# Fitting a nanobody to the helices of CmtR

How do you cover a greasy stretch of helices while also satisfying the charges along its edge? That is the problem posed by this site on CmtR, a bacterial helix-turn-helix transcriptional regulator. Its aromatic and aliphatic side chains call for close packing, while nearby arginines and a glutamate need water or polar partners.

Here is the target: METYQDGALDALGDPTRRAIFERLGRGPCAVGELAAELPVSRPAVSQHLRVLKQAGLVLDEAIGTRRIYRLDPNGIDALRGYFTRFWTTAMSSFRDRAEAAARAGQTLSIETHSGTTTSEEKS

And here is our starting nanobody: EVQLVESGGGLVQPGRSLTLSCAASGSFSILYIMGWYRQAPGKQRELVAAINEGRTDYADSVKGRFTISRDNAKNSIYLQMNSLRPEDTALYYCARIDLLDLSYAYWGQGTQVTVSS

Modelled complex:
Amino acid sequence: METYQDGALDALGDPTRRAIFERLGRGPCAVGELAAELPVSRPAVSQHLRVLKQAGLVLDEAIGTRRIYRLDPNGIDALRGYFTRFWTTAMSSFRDRAEAAARAGQTLSIETHSGTTTSEEKS
Amino acid sequence: EVQLVESGGGLVQPGRSLTLSCAASGSFSILYIMGWYRQAPGKQRELVAAINEGRTDYADSVKGRFTISRDNAKNSIYLQMNSLRPEDTALYYCARIDLLDLSYAYWGQGTQVTVSS
């Protein structure tokens, strides 16, 4: 396992960087477009993009006077490889979290390894 | 914030088919497992099917009969339910689970499926 995969997972721990990552999954865009679509200032978006680039998750290219960001295919392939290797563990945790929430009988709020689910209204 | 809205439930005869849909207001990126759970009267909620990037998993009781699929353009997942049995009667829930932090989940309101003569 390459050490920059750990860096990619760490970079995606921040909710804002995850939102930027997910937006770039819908297509390339410039810093200004990201700042217009997210509740984040333009300088903050630029700083988050730098972290994502250093983690190998995004690429940038100058097109005319604009700098366009997109997902790095190599970073995405690394994430796919990671999740493939840990698929059984992830599915087991997924099942355990749902069963714990069902036993509690309320709006889900779950911590990472035990206990309480977060946040949504149950039907 | 993510909202998940299920549809497609109803009353059907044994042996027939239904397709459930779940529309999400949020992203279906590689970072999330999407899935279907069900809760029958008097029973615990159980996993039915899950999907991430084309990888799928199914409860043993539905393998070969149910198929989960994903449409990224419509931000939706589906559950095709074939050869329905009375024991498939349940409230079916859509869920989204964070792959990087499996403690965080969103749930829909559920859609009722009733299989009876």

Nothing here is measured: every structure and every change in binding is a model's prediction. Residues are numbered sequentially along each chain, without an antibody numbering scheme.

At the start, binder I30, L99 and L100 gather around the target's F83, while binder I33 lies against target M91 and F94. Binder Y32 hydrogen-bonds to the target's R18 and E22, and binder D98 and E53 form salt bridges with target R18 and R80, respectively. Each round makes several replacements in the parent sequence, meaning the best binder so far, and is judged against it.

## Round 1: I30F, D57E, L100G

We begin with I30F, D57E and L100G, and predicted affinity decreases sharply. The variant has no reliable pose, so we reason from the parent sequence. There, L100 in CDR3 rests on the target's L12 and F83, packing that glycine cannot supply. The larger side chains at binder positions 30 and 57 may also contribute.

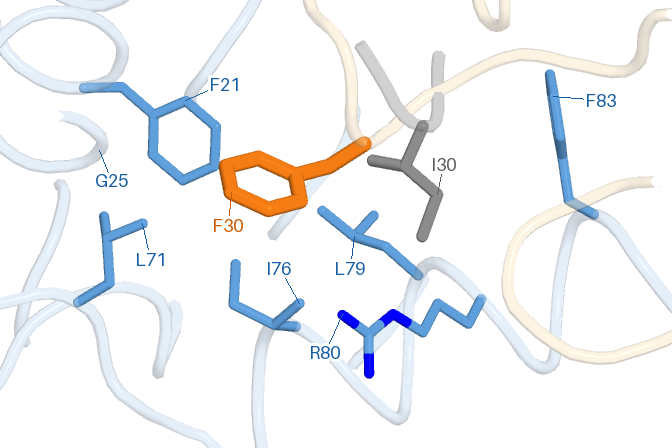
I30F is shown near target F21, L79 and F83, with the old side chain gray, the new one orange and target residues blue. Each close-up shows one of several predicted models, with close polar atoms joined by dashes; the discussion ignores those that don't recur across predictions.

## Round 2: A50I, L100D, S103W

The combination A50I, L100D and S103W is strongly disfavored by the calculation. No trustworthy complex emerges. Aspartate would bring charge to the leucine's hydrophobic seat, and isoleucine might crowd target M91, which binder A50 already touches. Binder S103 only grazes the target to begin with.

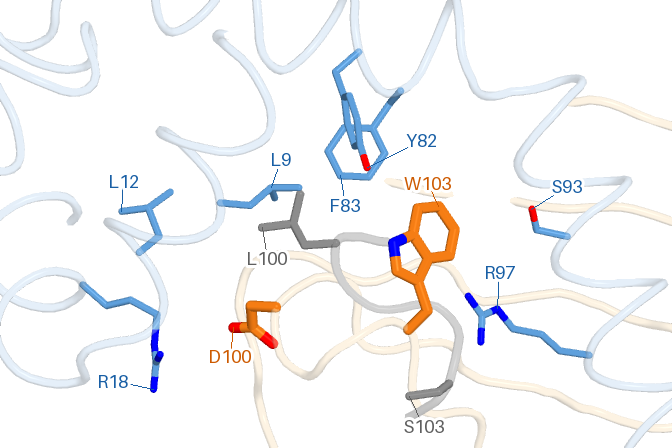
S103W and L100D appear with target L12, F83, S93 and R97.

## Round 3: L31I, E53I, S103Y

Together, L31I, E53I and S103Y are predicted to diminish binding greatly. The new contacts are uncertain, but isoleucine cannot keep the salt bridge from binder E53 to target R80. Moving the side-chain branch at binder position 31 may also disturb packing against target F21.

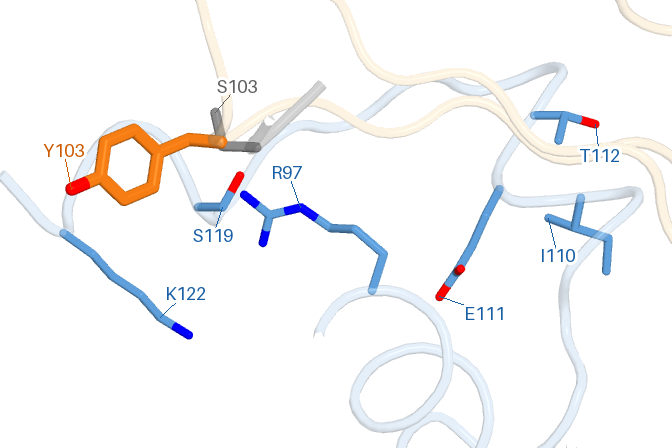
S103Y is drawn with target R97, I110 and E111.

## Round 4: Y32W, L100D, Y104F

With Y32W, L100D and Y104F, predicted affinity decreases steeply. The model cannot place this binder with confidence. Tryptophan lacks the hydroxyl that binder Y32 offers to target R18 and E22, and aspartate again replaces a packing leucine. Either seems a likelier cause than the change at binder Y104, which only brushes target I110.

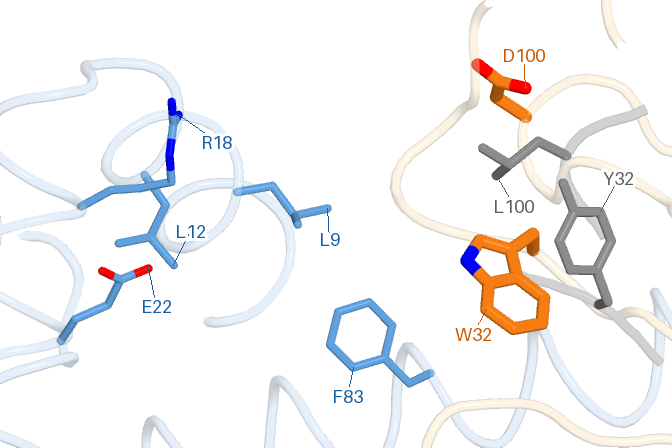
L100D and Y32W are shown with target L12, R18, E22 and F83.

## Round 5: S29D, Y32F, D98L

Next come S29D, Y32F and D98L, which the calculation disfavors. Without a dependable pose, we can only infer why. Target R18 stands to lose both its hydrogen bond from binder Y32 and its salt bridge from binder D98, while the new aspartate might repel target E22.

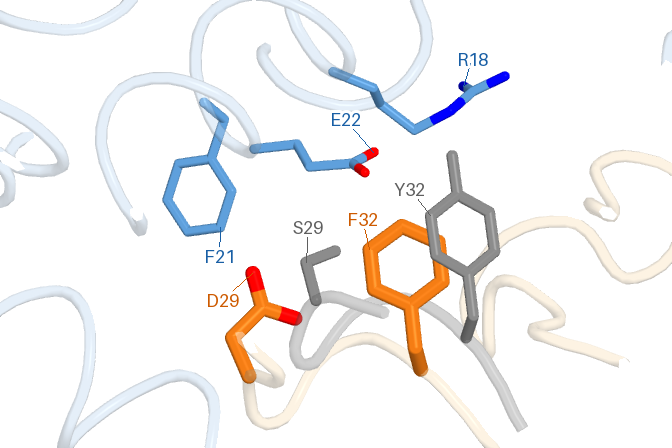
Y32F and S29D appear beside target R18, F21 and E22.

## Round 6: N52Y, L99W, Y104Q

Now take N52Y, L99W and Y104Q: predicted affinity increases, and all three enter the parent sequence.

Where binder L99 reaches only target F83, tryptophan spreads across F83, F86, W87 and A90. In CDR2, tyrosine keeps the asparagine's contact with target W87 and adds F83. Broad rings plausibly suit this aromatic helix face, though we cannot credit either alone. Binder Q104 makes no lasting contact. The pose also moves, bringing binder L31 against target R18 and E22, and binder I30 against target I76.

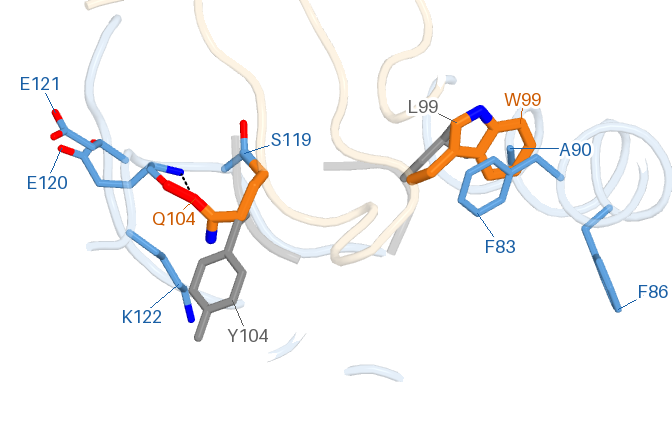
L99W and Y104Q are drawn with target F83, F86, A90 and E120.

## Round 7: R55L, W99F, L100E

Introducing R55L, W99F and L100E is predicted to diminish binding severely. The resulting pose is unresolved. Phenylalanine probably covers less helix than tryptophan, and glutamate puts charge beside target L12 and F83, albeit with R18 nearby. Binder R55's packing on target T84 and W87 may suffer too.

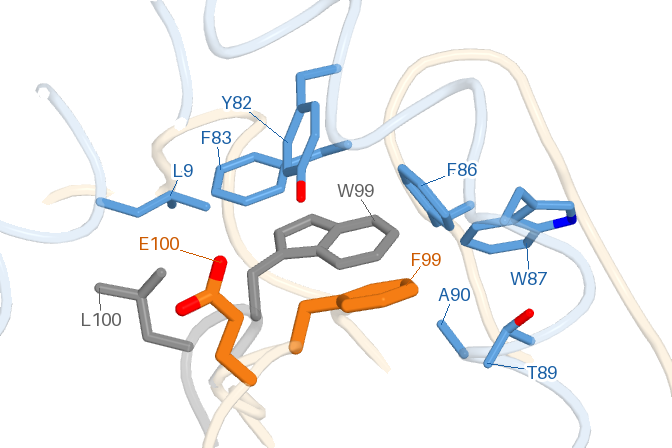
W99F and L100E are laid onto the earlier design's pose, with target F83, F86 and W87.

## Round 8: S27Q, Y32N, A50L

For S27Q, Y32N and A50L, predicted affinity decreases. The short asparagine hardly reaches target R18, and the tyrosine's hydrogen bonds to target R18 and E22 disappear, a plausible cost. In the shifted pose, binder L50 meets target F94, whereas alanine meets M91. Binder position 27 has no steady partner before or after.

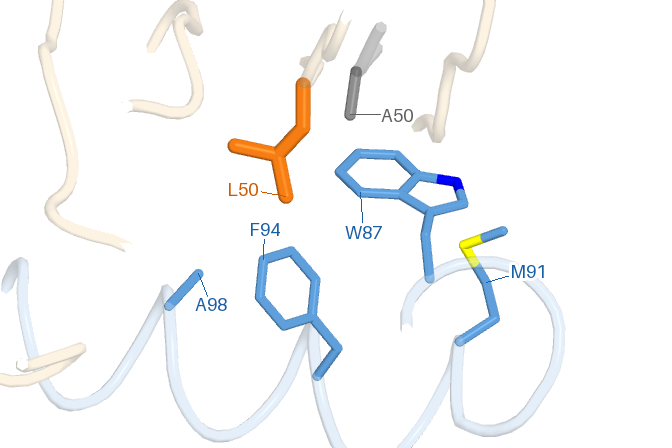
A50L is shown with target W87, M91 and F94.

## Round 9: L31F, I33V, W99Y

The set L31F, I33V and W99Y is heavily disfavored by the calculation. We have no secure structure for it. A rigid ring may fit poorly where binder L31 nestles among target R18, F21, E22 and F83, while the other replacements shrink side chains lying against target W87.

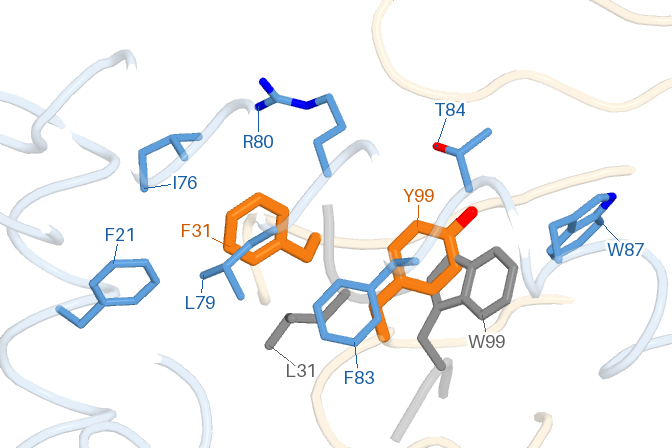
L31F and W99Y appear with target F21, F83 and W87.

## Round 10: R55N, S103D, A105L

Making R55N, S103D and A105L is predicted to boost binding, so we carry all three forward.

As the pose adjusts, binder D103 forms a salt bridge with the target's R97, which serine only skims. Binder L105 packs against target F94, whereas alanine merely grazes target S119. Binder N55 retains contact with target W87. The added charge pair and hydrophobic cover could both help, but this round does not separate them.

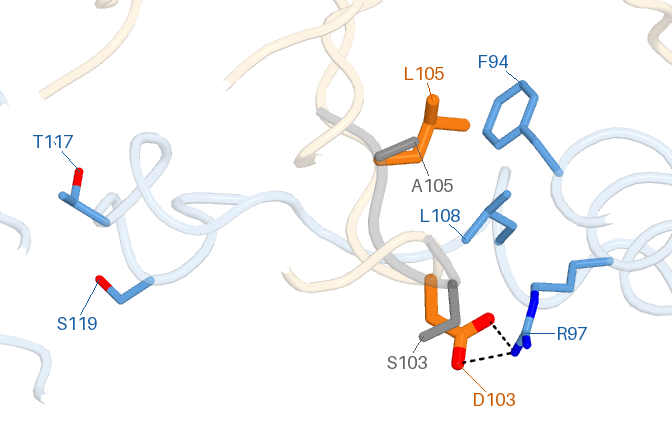
S103D and A105L are drawn with target F94, R97 and S119.

## Round 11: I30V, I33V, N55Y

When we try I30V, I33V and N55Y, predicted affinity decreases greatly. No convincing pose is found. Each valine removes a carbon from a packing side chain: binder I30 touches target F21, I76, L79 and R80, and binder I33 touches target W87 and M91. Gaps might open there, or the tyrosine might crowd that same W87.

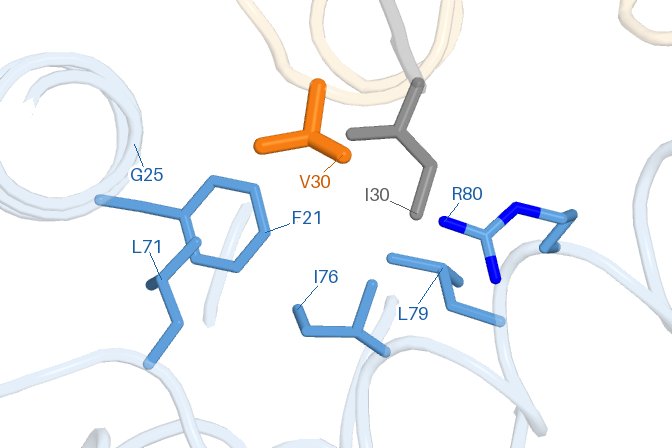
I30V is overlaid on the earlier design's pose, among target F21, I76, L79 and R80.

## Round 12: I30F, N55R, D57E

The replacements I30F, N55R and D57E are strongly disfavored by the calculation. Binder F30 gains target F83 but loses F21. Binder R55 stays on target W87, while binder E57 keeps the salt bridge to target R95 but leaves W87.

The pose shifts, and binder L31 and Y32 lose their hold on target R18. Those losses may outweigh the new hydrogen bonds from binder S27 to target E22.

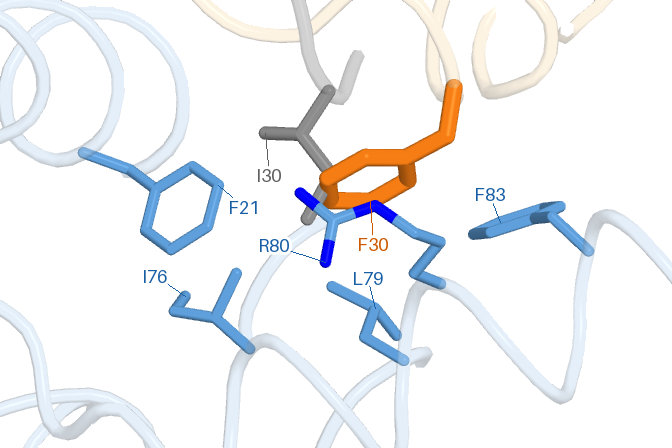
I30F is shown with target F21, I76, R80 and F83.

## Round 13: Y52F, D98G, L105N

With Y52F, D98G and L105N, binding is predicted to diminish sharply. Binder F52 still lies against target F83 and W87, so suspicion falls mainly on the other replacements. Glycine gives up the salt bridge to target R18, which also loses its hydrogen bond from binder Y32. Asparagine gives up the leucine's packing on target F94.

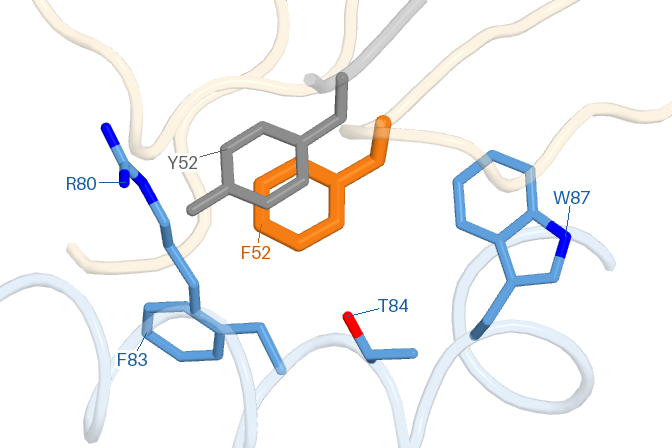
Y52F appears beside target R80, F83, T84 and W87.

## Round 14: I33V, Y52N, W99L

Combining I33V, Y52N and W99L brings a large decrease in predicted affinity. The binder's placement is uncertain. Positions 52 and 99 return to their starting residues, and all three side chains shrink, which suggests poorer coverage around target W87.

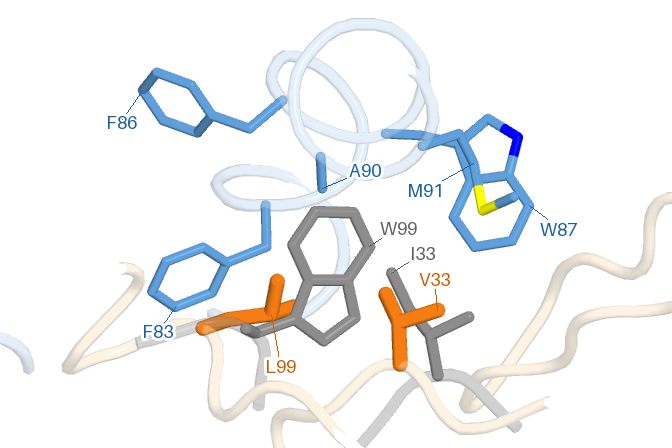
W99L and I33V are drawn with target F83, F86, W87 and M91.

## Round 15: F28I, D57Y, I97R

The set F28I, D57Y and I97R is favored by the calculation and joins the parent sequence.

The contacts do not readily explain this. Binder Y57 keeps target M91 but loses the aspartate's contact with target W87 and salt bridge to target R95. Binder R97 leans on target F94, as isoleucine does, and binder position 28 has no stable contact either way. The pose shifts, so the benefit may be indirect.

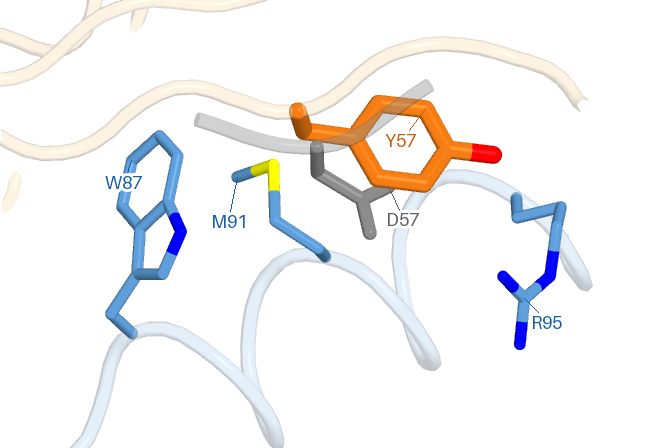
D57Y is shown with target W87, M91 and R95.

## Round 16: A50S, Y57R, L100Y

After A50S, Y57R and L100Y, predicted affinity decreases steeply. The model settles on no clear arrangement. Serine and arginine would make the surroundings of target M91 more polar, and tyrosine may be too bulky for the leucine's place among target L12, R18 and F83.

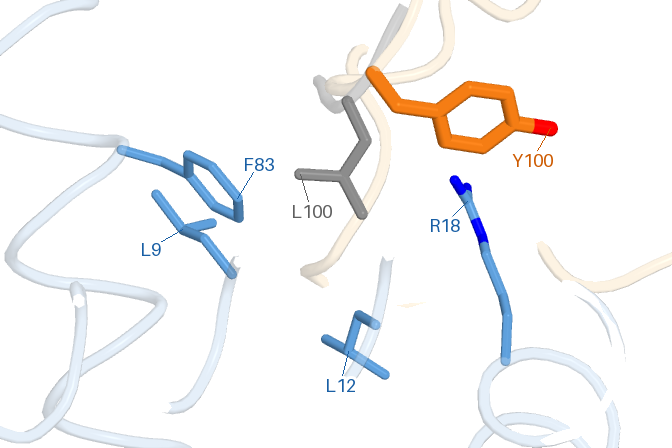
L100Y is superimposed on the earlier design's pose, with target L9, L12, R18 and F83.

## Round 17: L31F, I33F, Y57Q

Together, L31F, I33F and Y57Q are predicted to diminish binding greatly. Again the new geometry is unreliable. Binder L31 already fits against target R18, F21 and F83, and binder I33 against target W87, M91 and F94, so rings may overfill both spaces. Glutamine also offers target M91 less nonpolar surface.

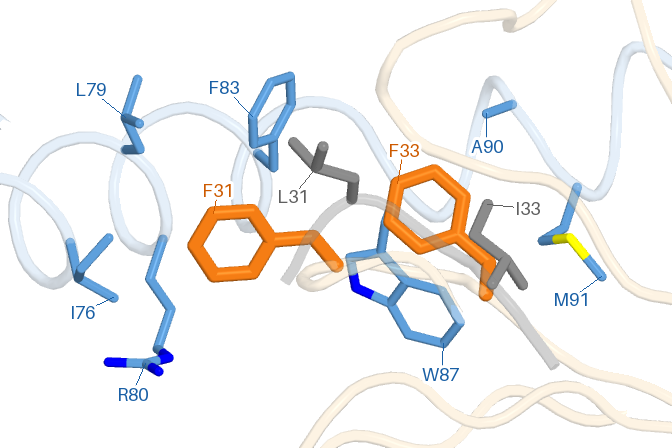
L31F and I33F appear with target L79, F83, W87 and M91.

## Round 18: I30F, R97G, Q104Y

We turn to I30F, R97G and Q104Y, and the calculation disfavors them. Binder F30 keeps target F21 and I76 and adds L79, R80 and F83. Glycine, however, nearly abandons target F94 and may loosen CDR3. Binder position 104 remains without a steady partner. Wider contact at one position does not guarantee a better design overall.

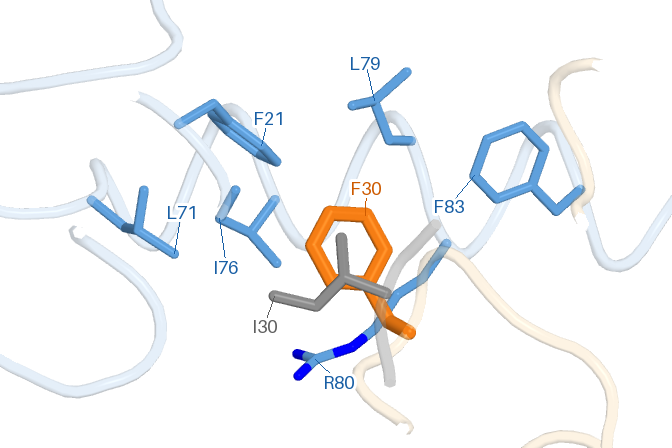
I30F is drawn among target F21, I76, L79, R80 and F83.

## The resulting design and what this target wants

The best design comes from round 15 and carries F28I, N52Y, R55N, D57Y, I97R, L99W, S103D, Y104Q and A105L. The calculation favors it far above the starting nanobody, and its interface is modelled with confidence.

Its sequence is: EVQLVESGGGLVQPGRSLTLSCAASGSISILYIMGWYRQAPGKQRELVAAIYEGNTYYADSVKGRFTISRDNAKNSIYLQMNSLRPEDTALYYCARRDWLDLDQLYWGQGTQVTVSS

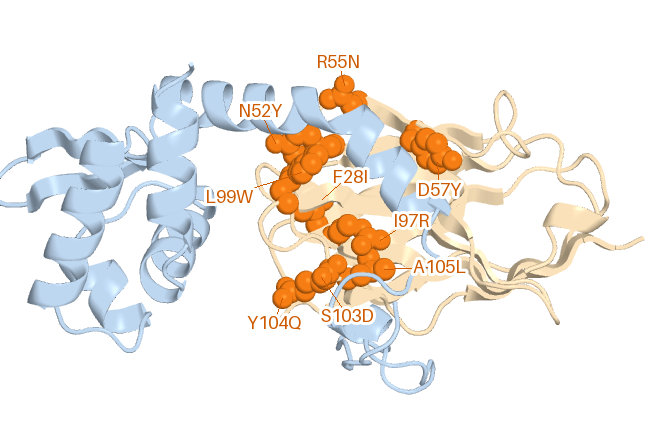
The whole final complex shows the target in pale blue and the binder in pale orange, with side chains that differ from the start as orange spheres.

So what should you take away? Because the replacements come in groups, each preference is an inference. At the center, the predictions favor broad aromatic side chains, binder Y52 and W99, over the target's F83 and W87. Around them they favor medium-sized aliphatic residues: binder I30 and L31 at target F21, binder I33 at target M91, and binder L100 at target L12.

Along the helix, the favored design sets a small A50 and an aromatic Y57 against target M91, and covers target F94 with binder R97 and L102. At the rim, it keeps polar partners: binder Y32 for target R18 and E22, binder D98 for target R18, binder E53 for target R80, and binder N55 for target T84. Binder D103 and L105 arrive with a predicted gain, although their new contacts are not steady features of the final pose.

The predictions argue against rings at binder positions 30, 31 and 33, against shrinking positions 30, 33 or 99, and against glycine, an acid or tyrosine at position 100. They favor covering the hydrophobic face closely while leaving the target's R18, E22 and R80 their polar partners.